Scientist: The target is a NifU C-terminal domain-containing protein from Armatimonadota, a family associated with iron-sulfur cluster assembly. The site spans helices and the strands beside them, and the binder is a nanobody.

The target sequence is: MLDEVRDAMVEVQAYARSHGGRIELIGVDEKGNVSVRFRGTCRGCPLSEITLRNGIEQRLREWVPGVRSVIRRD

The starting nanobody is: QVQLVESGGGLVQPGGSLRLSCAASGFPISDNAMSWVRQAPGEGFEWVSSIHRSGTIRDGDSAKGRFTTSRDDAKNTLYLQMSNLQPEDTGVYYCATPTRNYDGTYDASWGQGTQVTVSS

A model of the two together, with the target as the first chain:
Amino acid sequence: MLDEVRDAMVEVQAYARSHGGRIELIGVDEKGNVSVRFRGTCRGCPLSEITLRNGIEQRLREWVPGVRSVIRRD
Amino acid sequence: QVQLVESGGGLVQPGGSLRLSCAASGFPISDNAMSWVRQAPGEGFEWVSSIHRSGTIRDGDSAKGRFTTSRDDAKNTLYLQMSNLQPEDTGVYYCATPTRNYDGTYDASWGQGTQVTVSS
Repeated sequence: MLDEVRDAMVEVQAYARSHGGRIELIGVDEKGNVSVRFRGTCRGCPLSEITLRNGIEQRLREWVPGVRSVIRRD
Repeated sequence: QVQLVESGGGLVQPGGSLRLSCAASGFPISDNAMSWVRQAPGEGFEWVSSIHRSGTIRDGDSAKGRFTTSRDDAKNTLYLQMSNLQPEDTGVYYCATPTRNYDGTYDASWGQGTQVTVSS
């Protein structure tokens, strides 16, 4: 699953950069929870973070159906 | 070091065609997914298409029916064949690939881009 999520990083980064942010993929657990770190101007912005996280989840599930959620880590 | 250099952009009339190239170095392109992304003037980035390590291609909405993604593993080069170009396709086209940071997290590496302008 990590390999498939890593391969989707470009699409995810295009989406993140369009919303003023950048993300780093930390890892994927056995249940399909994807841990990411938010960077750029969206860091610490609750509304932008919620919109970005939901959009990332939607795109990752299209690539990798086993993805359960996206979890912010810092 | 991963390097990506796009070329083949230019000025074309509506309905025209262009073939973009992305020369990769520092890694075999068969080892990673490769993607095309574009940015129109004053707009955000739009994912165009990706090619998986297996050769499987995934197209975004803007690419379906008009753009064809391919790669040449021997030349380590990614291609985007664009046809029936319209003014809305104007923008900077980037190739990109997932990359691993020193701390083990993953990010993406992007080229500098090549300008495509569709105008009469």

Colleague: Numbering runs sequentially along each chain, with no antibody scheme. All structures and binding changes here come from a model's predictions of each variant's interface, not from measurement. Each trial is compared with the parent sequence, meaning the best design so far.

Scientist: What does R100Y, in the nanobody's CDR3, do?

Colleague: Predicted affinity falls. Neither arginine nor tyrosine makes a steady contact with the target, so the contacts don't explain the loss.

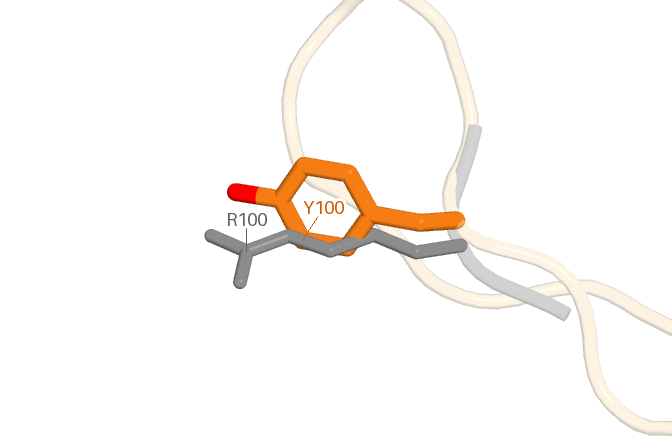
R100Y is shown with no target residue near enough to draw; in close-ups the old side chain is gray, the new one orange and target residues blue. Each close-up shows one of several predicted models, with close polar atoms joined by dashes; the description keeps to bonds found in a majority of the models.

Scientist: And A33M, in CDR1?

Colleague: Predicted affinity is about the same. Alanine rests against the target's D7, and the longer methionine also reaches its W63. Methionine generally suits an aromatic neighbor, but that extra reach brings no clear gain, so the parent sequence stays.

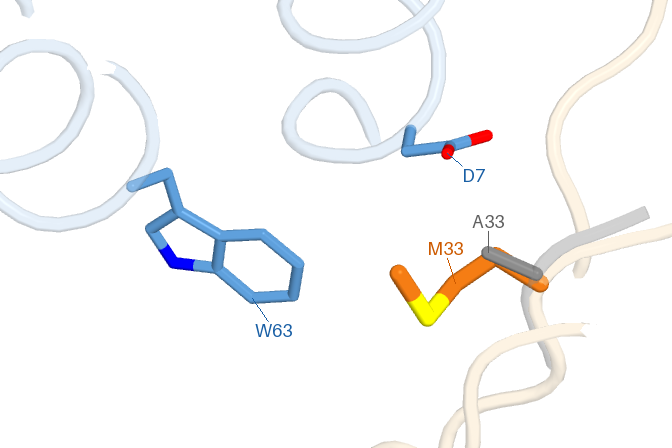
A33M is shown with target D7 and W63.

Scientist: What about D107E, in CDR3?

Colleague: It leaves predicted affinity essentially unchanged. Glutamate loses the hydrogen bond to target Q13 but keeps the salt bridge to R22, still near the like charge of E24. That suggests the charge pairing matters more than the hydrogen bond.

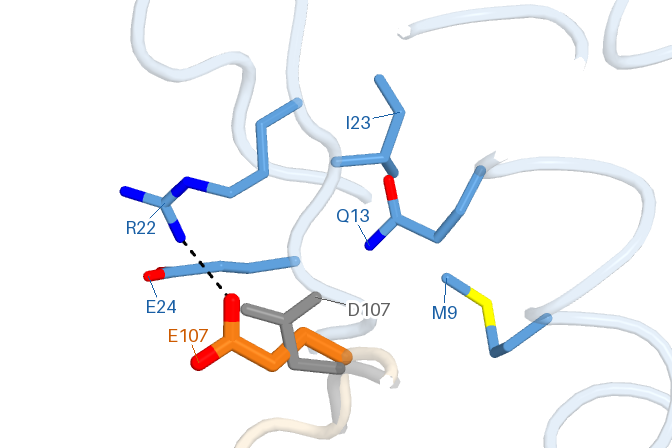
D107E is shown with target Q13, R22 and E24.

Scientist: How does S35Y+R58Y+T105A fare, with a mutation in each CDR?

Colleague: It is expected to be a much weaker binder. The small S35 lies against target V10, while tyrosine spreads over D7, A8 and V10 and hydrogen-bonds to the D7 backbone. Y58 stays on target W63 but loses arginine's salt bridges to E11 and E62. A105 only grazes L25 and I26, where threonine packs. The nanobody's N101 gains a hydrogen bond to E24, but crowding, lost charge pairs or lost packing could outweigh it.

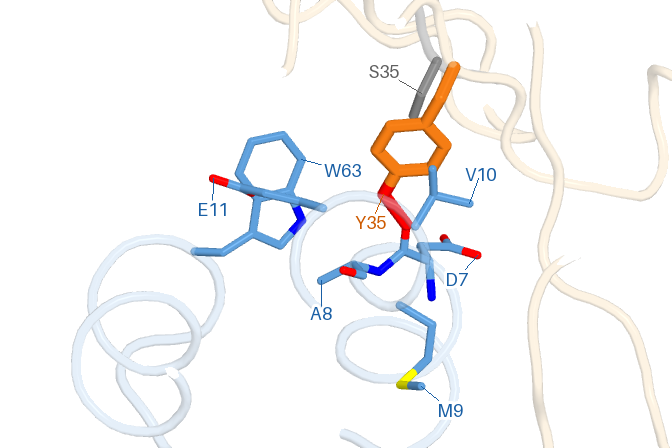
S35Y is shown with target D7, A8, V10 and E11.

Scientist: What happens with the charge reversal R53D, in CDR2?

Colleague: Predicted affinity holds level. Arginine forms a salt bridge with target D7 but also sits near the positive R6, and aspartate has no steady contact. Losing an attraction and a repulsion together may roughly cancel.

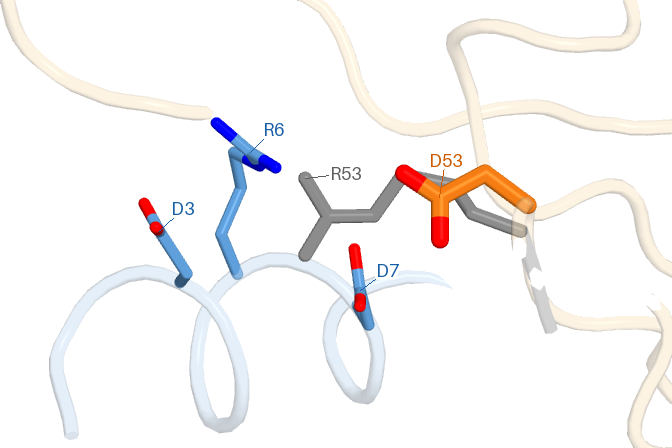
R53D is shown with target D3, R6 and D7.

Scientist: And S50F+H52R in CDR2, together with T105I?

Colleague: Predicted affinity drops sharply, and the model cannot place the nanobody with confidence. In the parent sequence, S50 touches target W63, H52 hydrogen-bonds to D7, and T105 lies against L25 and I26. All the replacements are larger, so crowding is plausible, but none can be singled out.

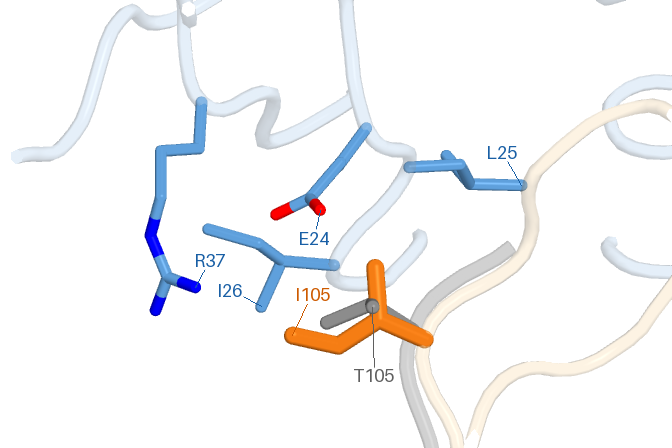
T105I is shown with target E24, L25, I26 and R37.

Scientist: What does R58K+Y106V+A108L do, across CDR2 and CDR3?

Colleague: It is expected to reduce affinity. K58 keeps the contacts with target E11 and W63 but loses the salt bridge to E62. V106 retains tyrosine's packing against R6 and L25 and its backbone hydrogen bond with L25, though with less surface to offer. L108 adds V10 to alanine's contact with Q13, while the nanobody's A96 leaves V10 and its W110 leaves Q13. Any of these could contribute.

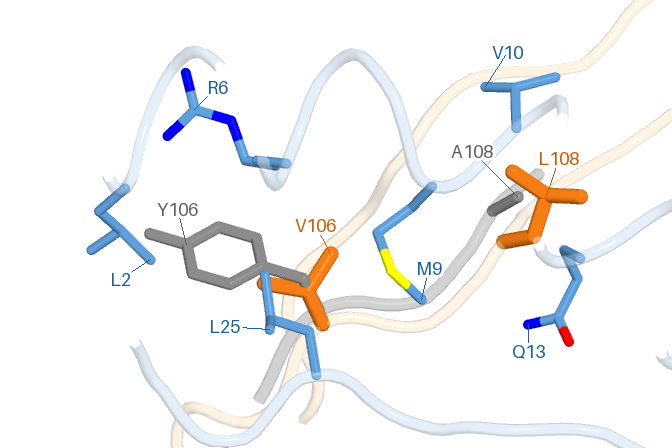
Y106V and A108L are shown with target R6, V10, Q13 and L25.

Scientist: What about Y106G alone?

Colleague: Predicted affinity is far lower, with no reliable binding pose. Glycine removes the ring that lies against target R6 and L25. It also makes the backbone more flexible, which may loosen the hydrogen bond to the L25 strand.

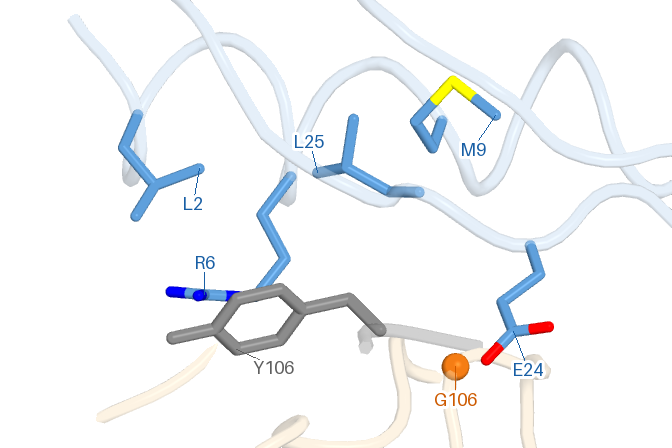
Y106G is shown with target L2, R6 and L25.

Scientist: How does A33M+T105V+A108Y compare?

Colleague: Predicted affinity rises, and this becomes the parent sequence. Where alanine touches only target Q13, Y108 lies along M9, V10 and Q13 and hydrogen-bonds to the backbone of R6, D7 and V10. M33 covers D7, V10 and W63, and V105 sits on E24 and I26 instead of L25 and I26. Elsewhere, the nanobody's W47 reaches V10, R58 bonds to the E62 backbone and N101 to E24, while R53 leaves R6 and D7. Tyrosine is an attractive explanation, since A33M alone changes little, but this trial doesn't isolate it.

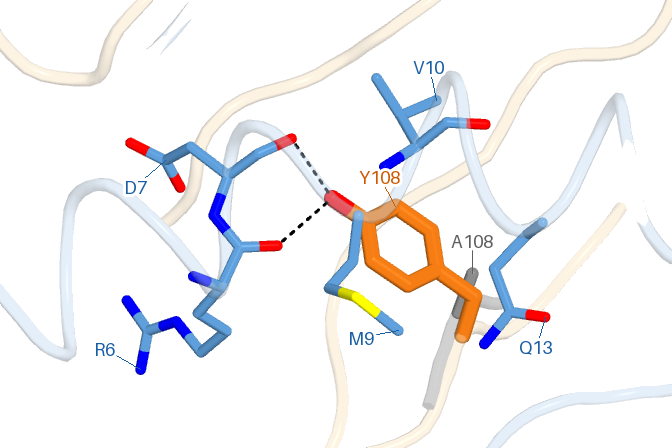
A108Y is shown with target R6, D7, M9, V10 and Q13.

Scientist: What does S35R do on that background?

Colleague: It is expected to be a far weaker binder, and its placement becomes uncertain. Serine sits against the target's hydrophobic V10, where a long, charged arginine probably lacks both room and water.

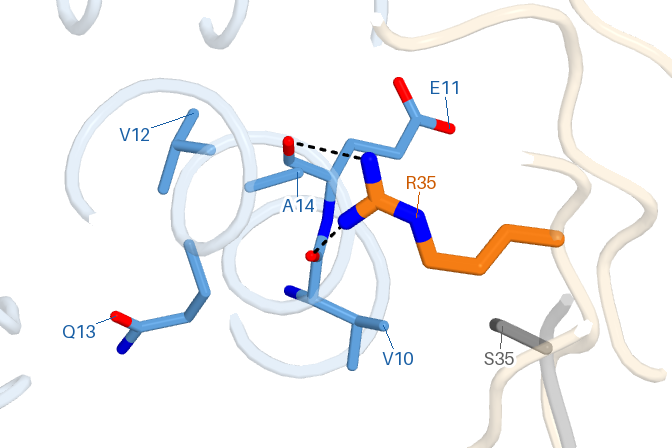
S35R is shown with target V10, E11 and A14.

Scientist: And S35R+R100S+Y106W?

Colleague: Predicted affinity falls steeply, again without a dependable pose. In the parent sequence, R100 only brushes target R6, while Y106 contacts L2, R6 and L25. S35R does comparable damage alone, so this says little about the other mutations.

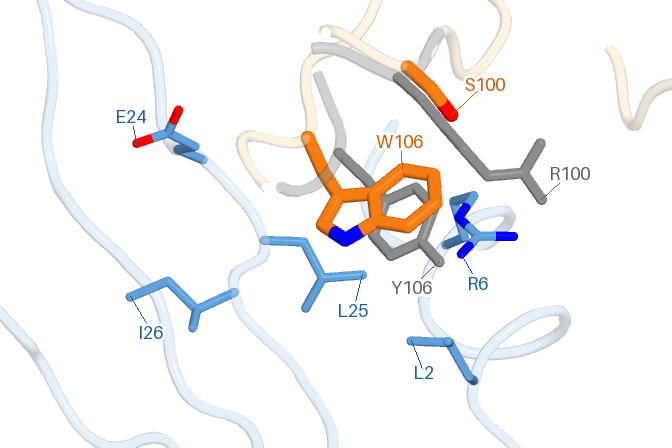
Y106W and R100S are shown with target L2, R6 and L25.

Scientist: Then what about Y106W by itself?

Colleague: It is expected to enhance affinity, and it is carried forward into the parent sequence. Tryptophan loses the contact with target L2 but keeps R6, L25 and the backbone hydrogen bond. Its broader ring may cover the arginine and leucine better, which fits the poorer showing of the glycine and valine variants. The gain comes even though the nanobody's R53 moves back near R6.

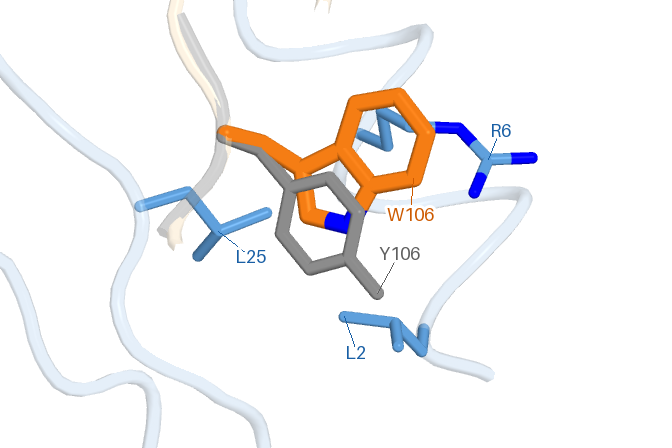
Y106W is shown with target L2, R6 and L25.

Scientist: How does S35P+P98I+Y108S do, across CDR1 and CDR3?

Colleague: Predicted affinity is much lower. P35 still touches target V10, and I98 contacts V10 where proline rests on R6. S108 keeps only Q13, giving up tyrosine's other packing and its backbone hydrogen bonds. The nanobody's H52 and R53 regain D7, but the contacts of W47 with V10, R58 with the E62 backbone and N101 with E24 disappear. Losing the ring may matter, though moving prolines could also reshape the binder.

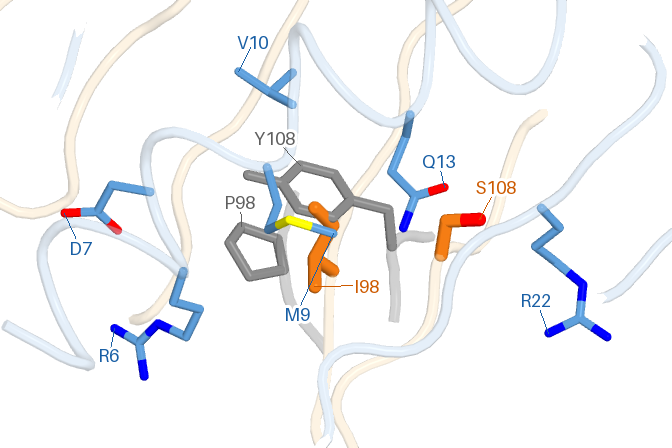
Y108S and P98I are shown with target R6, M9, V10 and Q13.

Scientist: What about N101S, in CDR3?

Colleague: There is little change in predicted affinity. Asparagine hydrogen-bonds to target E24, which the shorter serine hardly reaches. That bond seems dispensable, perhaps because water can replace it.

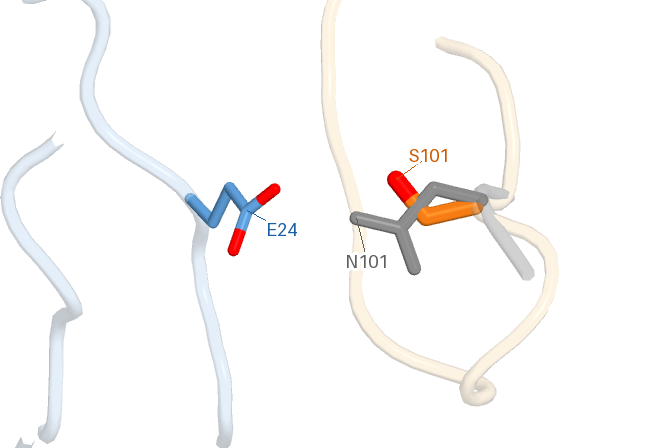
N101S is shown with target E24.

Scientist: And D103S, nearby in the loop?

Colleague: Predicted affinity stays about where it is. Aspartate pairs with target R37 but lies near the negative E24, while serine has no lasting contact. As at nanobody position 53, attraction and repulsion may offset each other.

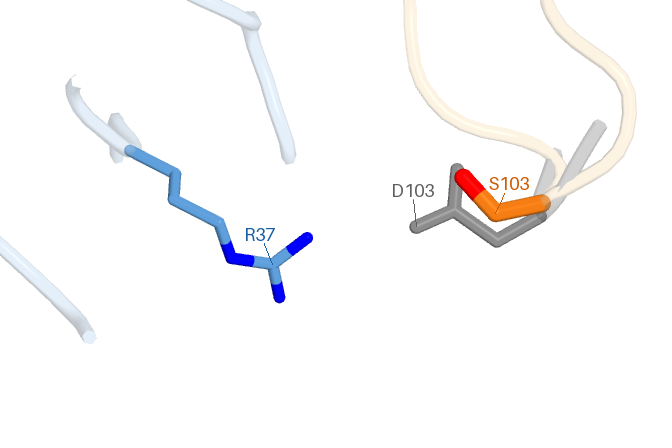
D103S is shown with target R37.

Scientist: What does Y108R do?

Colleague: It is expected to reduce affinity greatly, and no convincing pose emerges. Tyrosine lays a flat ring against target M9, V10 and Q13 and offers a hydroxyl to the helix backbone. Arginine is also large, but brings a flexible chain and a charge to that partly hydrophobic patch. This single mutation suggests that size alone isn't enough.

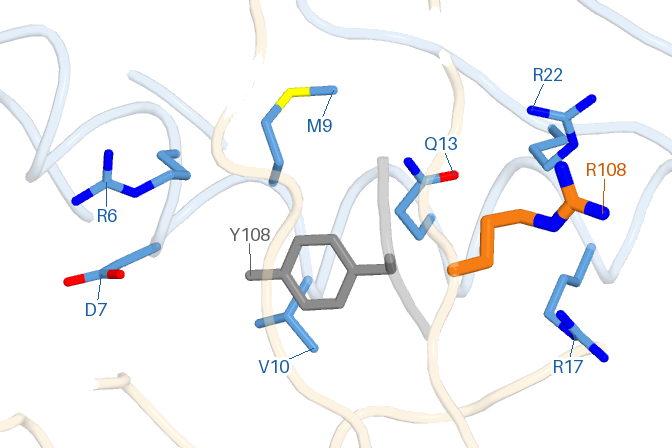
Y108R, laid onto the parent sequence's pose, is shown with target M9, V10, Q13, R17 and R22.

Scientist: And R58P+D103E+Y108D?

Colleague: This variant is expected to be a weaker binder. P58 keeps target W63 but loses the hydrogen bond to the E62 backbone. E103 behaves like aspartate, pairing with R37 near E24. D108 keeps Q13 and finds a salt bridge with R17, but loses tyrosine's other contacts, and the nanobody's M33 leaves V10. The new charge pair may compensate in part, though the effects can't be separated.

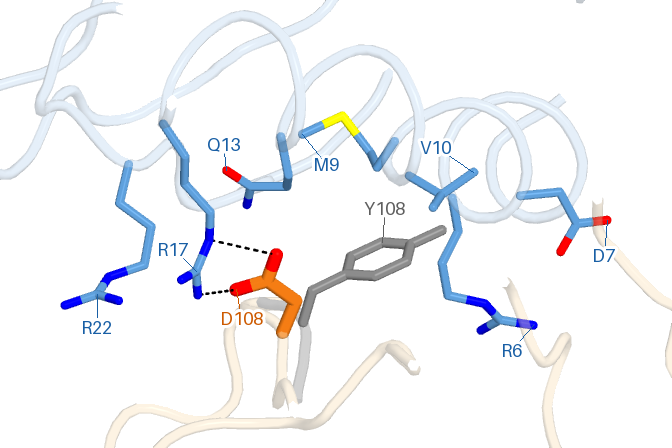
Y108D is shown with target M9, V10, Q13 and R17.

Scientist: What happens with M33A+R53K+Y108A?

Colleague: Predicted affinity falls a long way. A33 keeps only target D7, losing V10 and W63, and A108 scarcely meets V10 and Q13. K53 mirrors arginine, pairing with D3 near R6. The two alanines undo much of the packing around V10, which is the likelier cause, although their shares are unknown.

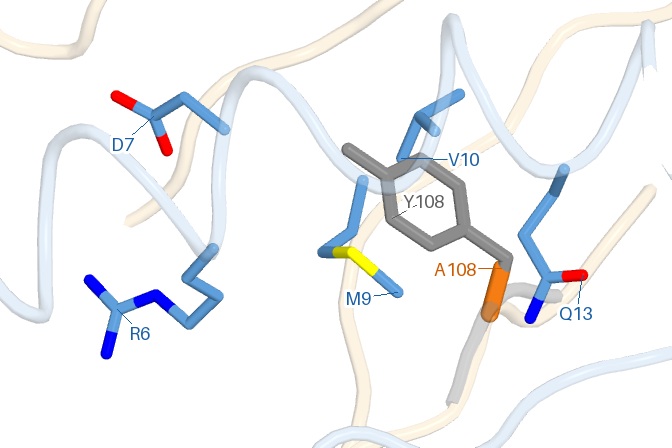
Y108A is shown with target R6, M9, V10 and Q13.

Scientist: What about D107Y?

Colleague: Predicted affinity is lower. Aspartate hydrogen-bonds to target Q13 and forms a salt bridge with R22, whereas tyrosine only skims Q13, R22 and I23. Since glutamate is tolerated earlier without the Q13 bond, the missing negative charge is the likely problem.

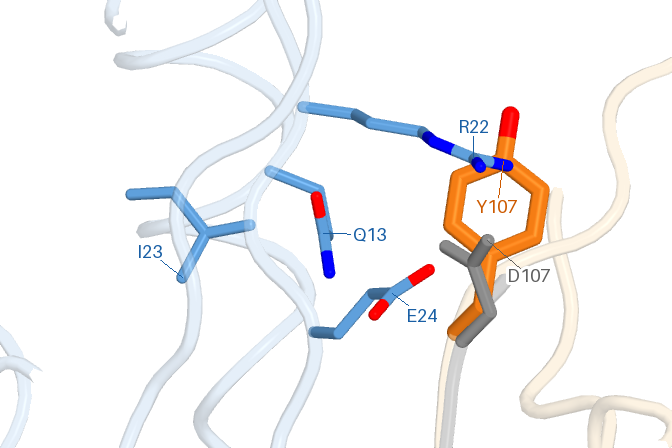
D107Y is shown with target Q13, R22 and I23.

Scientist: Which design comes out best overall?

Colleague: The one carrying A33M+T105V+Y106W+A108Y. Its predicted affinity is far higher than the starting nanobody's, and its interface is modelled with confidence.

Its sequence is: QVQLVESGGGLVQPGGSLRLSCAASGFPISDNMMSWVRQAPGEGFEWVSSIHRSGTIRDGDSAKGRFTTSRDDAKNTLYLQMSNLQPEDTGVYYCATPTRNYDGVWDYSWGQGTQVTVSS

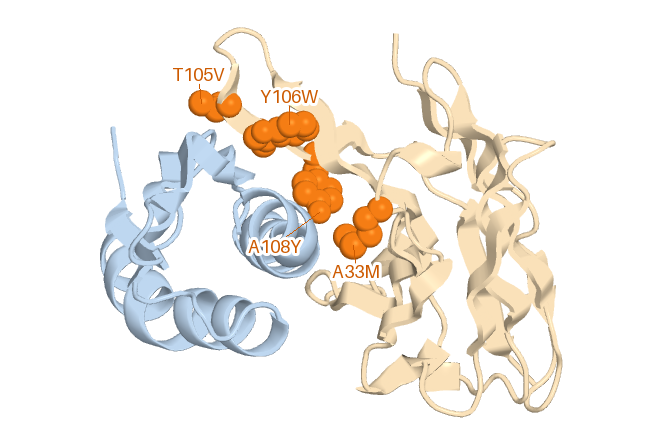
The whole final complex is shown with the target pale blue, the binder pale orange and side chains that differ from the start as orange spheres.

Scientist: So what does this target want from a binder?

Colleague: The predictions favor aromatic side chains at two CDR3 positions. At 106, tryptophan does best, covering target R6 and L25 while its backbone pairs with the strand. At 108, tyrosine fits along M9, V10 and Q13 and bonds to the helix backbone. Between them, 107 favors an acidic residue facing R22.

M33 and V105 add hydrophobic contacts, though neither has a demonstrated benefit alone. Framework residues F45, W47 and W110 also lie against the target's helices, but are untested. The polar contacts at 53, 101 and 103 look replaceable.

The predictions favor keeping the small serine at 35, against target V10, and, for reasons the contacts don't show, arginine over tyrosine at 100. They argue against bulk or charge at 35, glycine at 106, small or charged residues at 108, and giving up the negative charge at 107.